# A minibinder against an MmeI-like N-terminal domain

The target was a bacterial MmeI-like N-terminal domain-containing protein.

Target sequence: MAVLSPAEFAQKWMGSSRTERAASQEHFIDLCRMLGVPTPNEADPIGDTYAFEKGAGKTEGGEGFADVWKRGHFAWEYKGKRKNLDTAYSQLLQYREALENPPLLVVCDLDRFRVHTNFTNTPTVVYEFALADLLGDPP

Starting binder sequence: QKPPDDAAGILANLDARAERQRREAEAVIEPFIADVRRTGEPIELSPGEYTEEEITLYRALVREILEARQ

Predicted complex (target, then binder):
Amino acid sequence: MAVLSPAEFAQKWMGSSRTERAASQEHFIDLCRMLGVPTPNEADPIGDTYAFEKGAGKTEGGEGFADVWKRGHFAWEYKGKRKNLDTAYSQLLQYREALENPPLLVVCDLDRFRVHTNFTNTPTVVYEFALADLLGDPP
Amino acid sequence: QKPPDDAAGILANLDARAERQRREAEAVIEPFIADVRRTGEPIELSPGEYTEEEITLYRALVREILEARQ
């Protein structure tokens, strides 16, 4: 498994103008390489516990999916660059119960990351950062 | 443990916290699993001892374990 540095990851994706749907899985796979963790297919080839495009039924009917899901860990939704991340978060909230109430809800526009916590008995805490935050190594 | 301020450290720390929450829930329900398998009855948790969020988490985890027993 090749190691991808935070700077290499950031440089690749800061220069990209690809569509969010086609780019989102490659973006997530690269992120896994940067973090040194398995991708969904590497960890769960069947897709029962860690998967791209995990289907989720809505309470009022209709269908949706989370772009990435890991049971007991997170649900992750991508939007295109400069799109409204609040909308992505609202989509994840609609799926939350169907996805077994993951403790992390992540939204990303391929540049900005926003992580909302959902740990039991805690208030939501929000962490935000961007690709540029991965490049710096100031003294 | 102090998380670093950089993005990679934030993600790694939050994922580790998610793993810890799951392990803690497993420890809470572990004493009940053998009894639930033996009786076939759902786990009953006192609302005064657990929050609604905890009860939901524990019931979901018990269901997952029982379904895997095949």
């Amino acid at each position: 498994m090749a190691v991808l540095s935070p700077a290499e990851f950031a440089q690749k994706w800061m220069g990209s103008s690809r569509t969010e749907r086609a780019a989102s899985q490659e973006h997530f796979i690269d992120l896994c390489r940067m973090l040194g963790v398995p991708t969904p297919n590497e960890a769960d080839p069947i897709g029962d516990t860690y998967a791209f495009e995990k289907g989720a039924g809505k309470t009022e009917g209709g269908e949706g999916f989370a772009d990435v899901w890991k049971r007991g860990h997170f649900a992750w939704e991508y939007k295109g660059k400069r799109k409204n991340l609040d909308t992505a978060y609202s989509q994840l909230l609609q799926y939350r119960e169907a996805l077994e109430n993951p403790p992390l809800l992540v939204v990303c526009d391929l540049d900005r990351f926003r992580v909302h916590t959902n740990f039991t008995n805690t208030p939501t805490v929000v962490y935000e950062f961007a690709l540029a935050d991965l490049l710096g190594d100031p003294p | 443990q102090k998380p670093p301020d950089d993005a990679a450290g934030i993600l790694a720390n939050l994922d580790a916290r998610a793993e810890r929450q799951r392990r803690e829930a497993e420890a809470v329900i572990e004493p009940f699993i053998a009894d639930v398998r033996r009786t076939g009855e759902p786990i009953e948790l006192s609302p005064g001892e657990y929050t609604e969020e905890e009860i939901t988490l524990y019931r979901a985890l018990v269901r997952e374990i029982l379904e895997a027993r095949q």

All structures and binding effects described here were predicted by computation, not measured.

## The binder's two helices

For this binder, E54A in helix 2 was predicted to be binding-neutral, so the starting design remained the current lead. Neither sequence could be placed reliably on the target, leaving no contacts to compare.

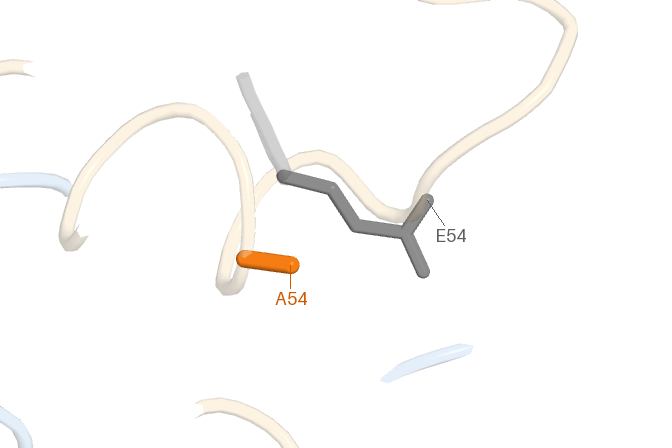
E54A, with the old binder laid onto the new pose, the old side chain gray and the new one orange; target residues, blue elsewhere, are too distant to appear. These views use one predicted model apiece and draw its polar contacts as dashes; the text follows the consensus of the predictions, so the two can differ.

As a variant of the current lead, A7Y/R17F/T56G was a weaker binder in the model. It altered both helices and had no dependable pose, so the loss could not be traced to one mutation.

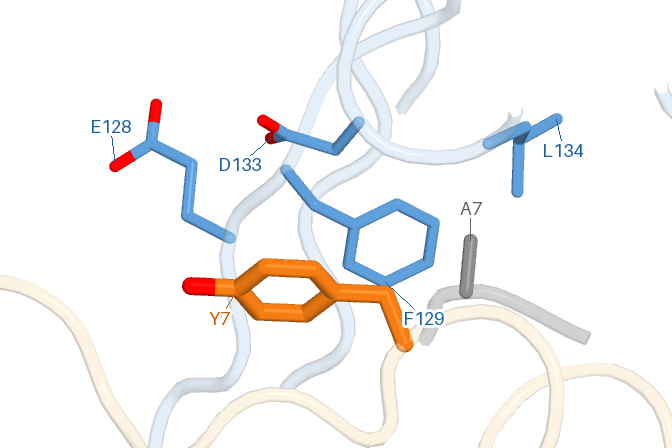
A7Y with target Glu128, Phe129, Asp133 and Leu134.

In the A8T/L14W/E64Y mutant, predicted binding was weaker than in the current lead. All three side chains grew, but without a trustworthy placement, crowding remained only a guess.

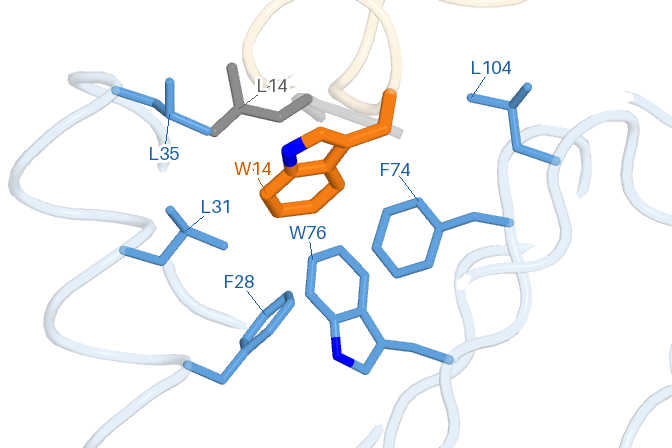
L14W with target Leu31, Leu35, Phe74 and Trp76, the old binder laid onto the new pose.

What L57Y did was leave computed binding about as it was. With leucine or tyrosine at this helix 2 position, the binder's placement stayed uncertain.

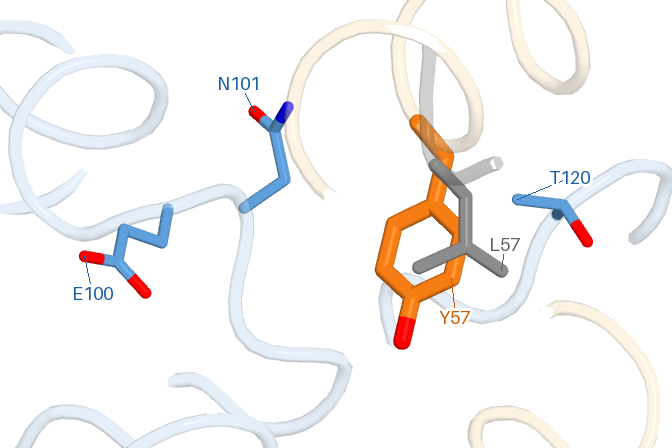
L57Y with target Glu100, Asn101 and Thr120.

For this binder, L11Y/R17Y/E54Q was predicted to hinder binding. It added two aromatic rings to helix 1 and removed a charge from each helix, but no reliable contacts explained the decline.

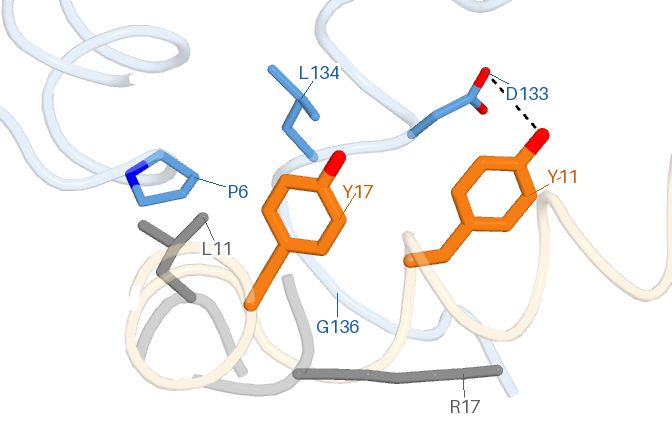
L11Y/R17Y with target Pro6, Asp133, Leu134 and Gly136, the old binder laid onto the new pose.

A7M was modelled as about as effective a binder as the current lead. The longer, flexible side chain in helix 1 did not settle where the binder sat.

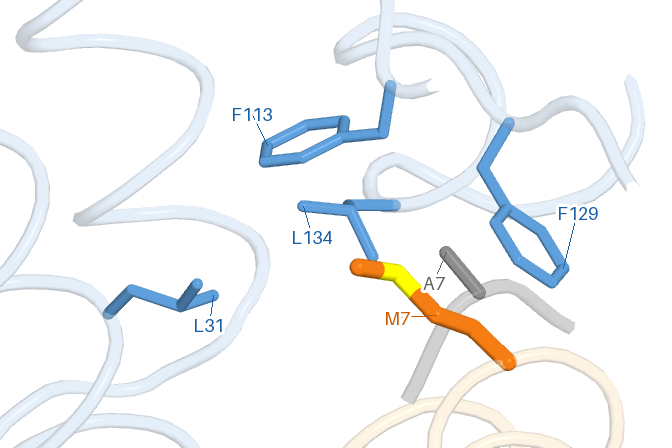
A7M with target Leu31, Phe113, Phe129 and Leu134.

In the L14V mutant, the computed association was weaker than in the current lead. Valine is shorter than leucine and less suited to a helix; either could have mattered, but the pose was too uncertain to tell.

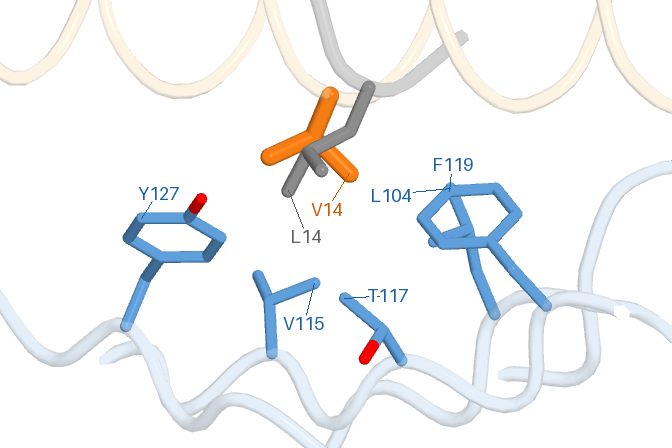
L14V with target Leu104, Val115, Thr117, Phe119 and Tyr127.

## Helix 1 and the loop before it

What D6S did was boost predicted binding, and this mutant became the current lead. The binder now had a well-defined pose, in which its loop residue Ser6 just grazed target Asp137. So slight a contact suggested that the benefit came from removing a negative charge near another carboxylate.

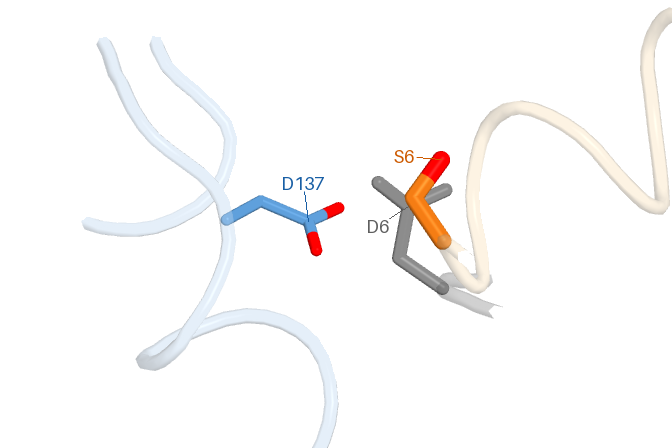
D6S with target Asp137.

For this binder, A7G/A18V/E54K hindered modelled binding. In the current lead, binder Ala7 rested against target Phe129 and Leu134, and binder Ala18 against target His73. Binder Glu54 touched target Thr120 and hydrogen-bonded to the neighbouring Asn121. The mutant changed all three sites and could no longer be placed reliably, so no single mutation could be blamed.

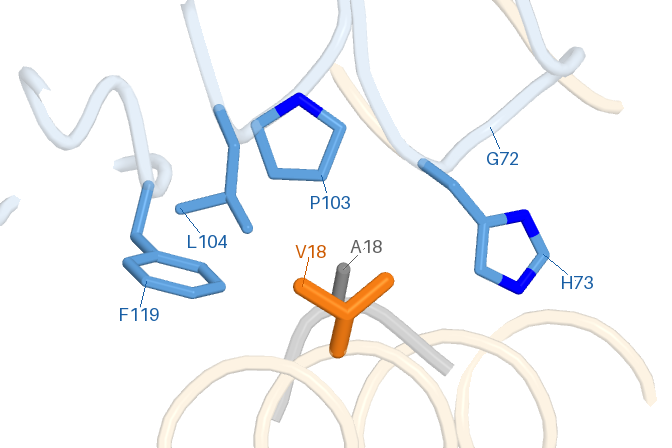
A18V with target Gly72, His73, Pro103, Leu104 and Phe119.

As a variant of the current lead, R17K was predicted to be about equally effective, and it was not kept. Binder Lys17 lay against target Phe119 as arginine had, probably because both offer a long aliphatic stem to the ring. Elsewhere, a hydrogen bond to target Asp137 appeared, while those from binder Thr51 and Glu53 to target Asn121 disappeared.

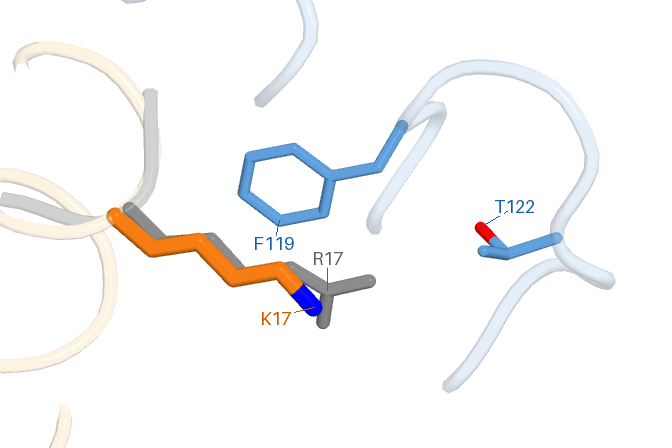
R17K with target Phe119 and Thr122.

In the D15F mutant, predicted binding was stronger than in the current lead, which it replaced. Binder Asp15 had formed a salt bridge with target Lys70, whereas Phe15 nestled among target Leu35, Phe74, Trp76 and Leu104. Covering this hydrophobic patch was apparently worth more than the ion pair. Hydrogen bonds also shifted, forming with target Asp137 and the Arg71 backbone and breaking at target Asn121.

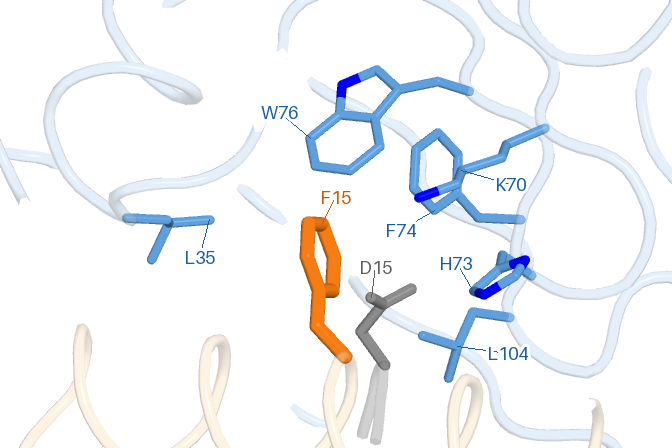
D15F with target Leu35, Lys70, His73, Phe74, Trp76 and Leu104.

What R17Y did was sharply reduce computed binding. Binder Arg17 had leaned on target Phe119, and with tyrosine there, no credible pose remained. Given that lysine was tolerated, the site seemed to prefer a flexible, positively charged chain to a rigid ring.

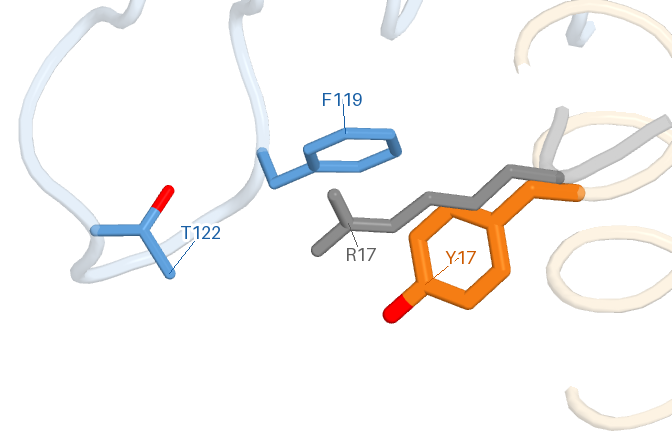
R17Y with target Phe119 and Thr122.

## Along the target's loops

For this binder, E53P was predicted to help binding greatly, and it was carried forward. Binder Glu53 had made a salt bridge with target Arg96 and touched target Asn101; Pro53 only brushed target Thr120. However, binder Glu52 gained a hydrogen bond to target Asn101, and binder Leu57 met target Arg71. Proline often suits a helix's first turn, so it may have acted by stiffening the start of helix 2 and positioning its neighbours.

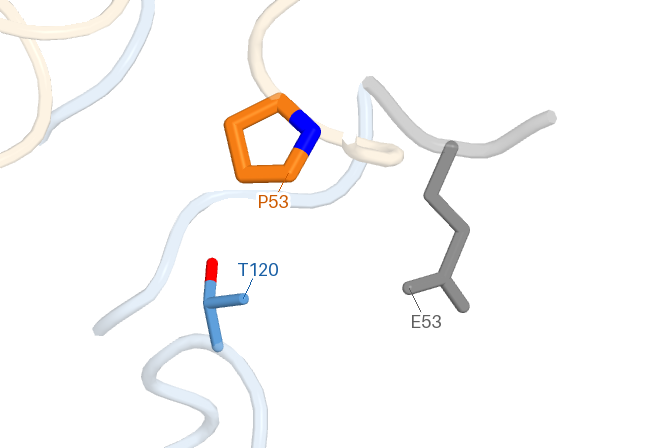
E53P with target Thr120, the old binder laid onto the new pose.

A12V/R22Y/E67R was a stronger binder in the model and became the current lead. Binder Arg22 had hydrogen-bonded to the backbone of target Arg71 and touched the adjoining Gly72 and His73; tyrosine gave up that bond and lay along all three. Binder Val12, like alanine before it, scarcely reached target Leu35, and binder position 67 made no lasting contact in either form. Tyrosine was the most visible change at the interface, but it was never tested alone.

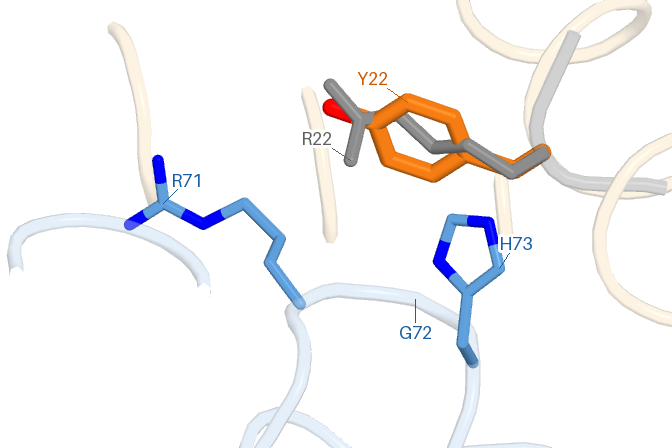
R22Y with target Arg71, Gly72 and His73.

In the L57M mutant, predicted binding was far weaker than in the current lead. Binder Leu57 had pressed against target Arg71, whereas methionine merely skimmed target Thr120. Helix 2 lost contacts with target Glu100 and Asn101 and gained others with target Arg71, Thr120 and Asn121. Leucine may therefore have held the helix in a favorable position, a role perhaps absent from the poorly placed starting design in which L57Y was neutral.

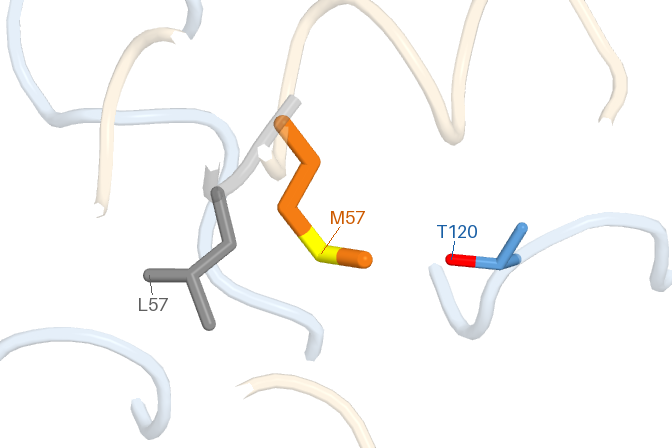
L57M with target Thr120, the old binder laid onto the new pose.

The effect of E64D was a large reduction in modelled binding. Binder Glu64 and Asp64 both formed a salt bridge with target Arg71, so the contacts did not explain the loss. Aspartate's shorter reach and lower helix propensity were possible causes.

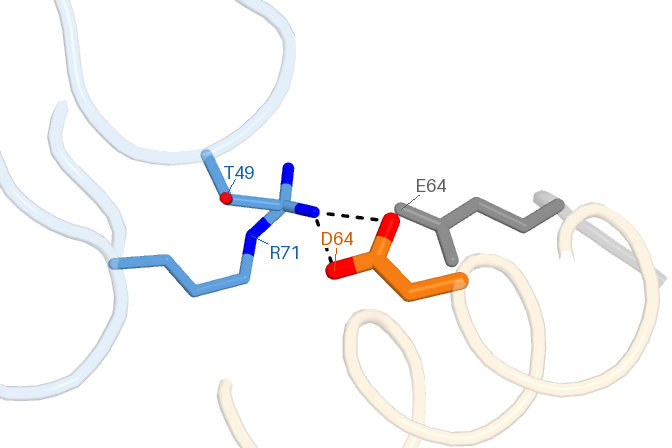
E64D with target Thr49 and Arg71, the old binder laid onto the new pose.

## The target-facing side of helix 1

For this binder, L11E was predicted to hinder binding severely. Binder Leu11 had sat among target Leu31, Leu35, Trp76 and Phe129, and the mutant had no convincing pose. The likely reason was the cost of stripping water from a carboxylate in such nonpolar surroundings.

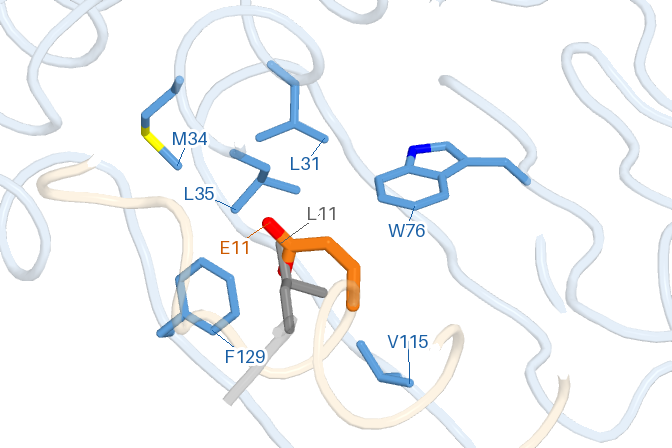
L11E, laid onto the earlier design's pose, with target Leu31, Leu35, Trp76 and Phe129.

As a variant of the current lead, A7S was computed to bind about equally well, and it was not kept. Binder Ser7 lost alanine's contacts with target Asp133 and Leu134 but still touched target Phe129. Its hydrogen bond to target Asp137 came from the backbone and survived, which may explain the tolerance.

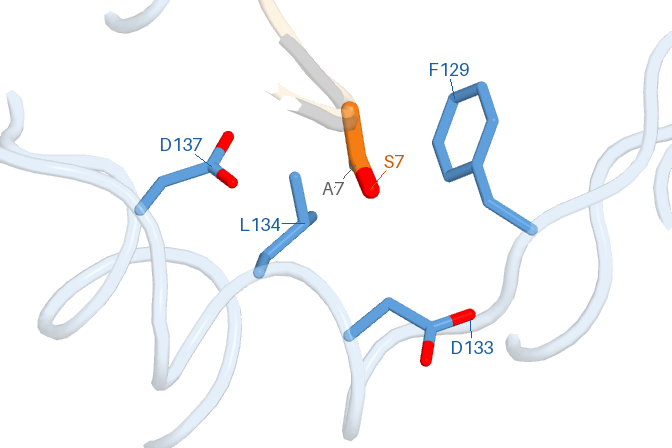
A7S with target Phe129, Asp133, Leu134 and Asp137.

In the L14I/F15L/E64I mutant, the predicted association was far weaker than in the current lead. Binder Ile14 kept leucine's contacts with target Leu104, Val115 and Tyr127. Binder Leu15, however, reached only target Phe74 within the patch that phenylalanine had covered, and binder Ile64 could not form the salt bridge with target Arg71. Both losses plausibly contributed, although the three mutations were not separated.

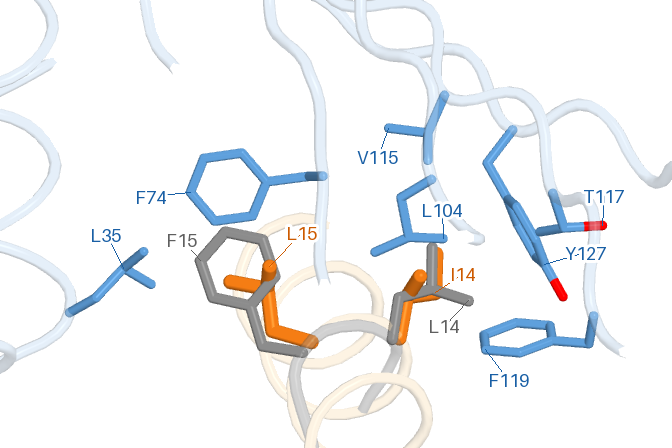
L14I/F15L with target Leu35, Phe74, Leu104, Val115 and Tyr127.

## The whole interface

The best design overall was D6S/A12V/D15F/R22Y/E53P/E67R. It had a confidently modelled interface and was predicted to bind far better than the starting design.

Final binder sequence: QKPPDSAAGILVNLFARAERQYREAEAVIEPFIADVRRTGEPIELSPGEYTEPEITLYRALVREILRARQ

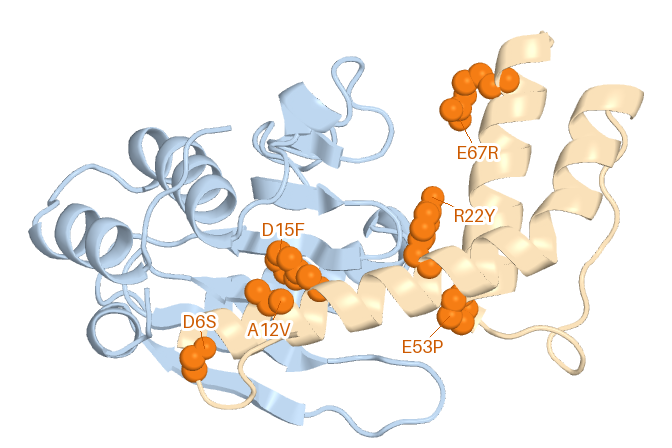
The final complex, with the target pale blue, the binder pale orange and side chains that differ from the start as orange spheres.

The predictions favored a hydrophobic face on binder helix 1, built from Leu11, Leu14 and Phe15, against the target surface around Leu35, Trp76, Leu104 and Tyr127. Beside it, they favored arginine or lysine at binder position 17, against target Phe119, and uncharged serine at binder position 6, near target Asp137. Binder position 7 accepted alanine or serine, and binder Tyr22 fitted along target Arg71 to His73, although its own contribution was unresolved. On binder helix 2, the preferred arrangement was proline at position 53, with Leu57 and the full length of Glu64 both engaging target Arg71.

The predictions argued against acidic side chains at binder positions 6, 11 and 15, and against an aromatic ring at 17. Even conservative replacements were costly in the model when they put valine at binder position 14, methionine at 57 or aspartate at 64.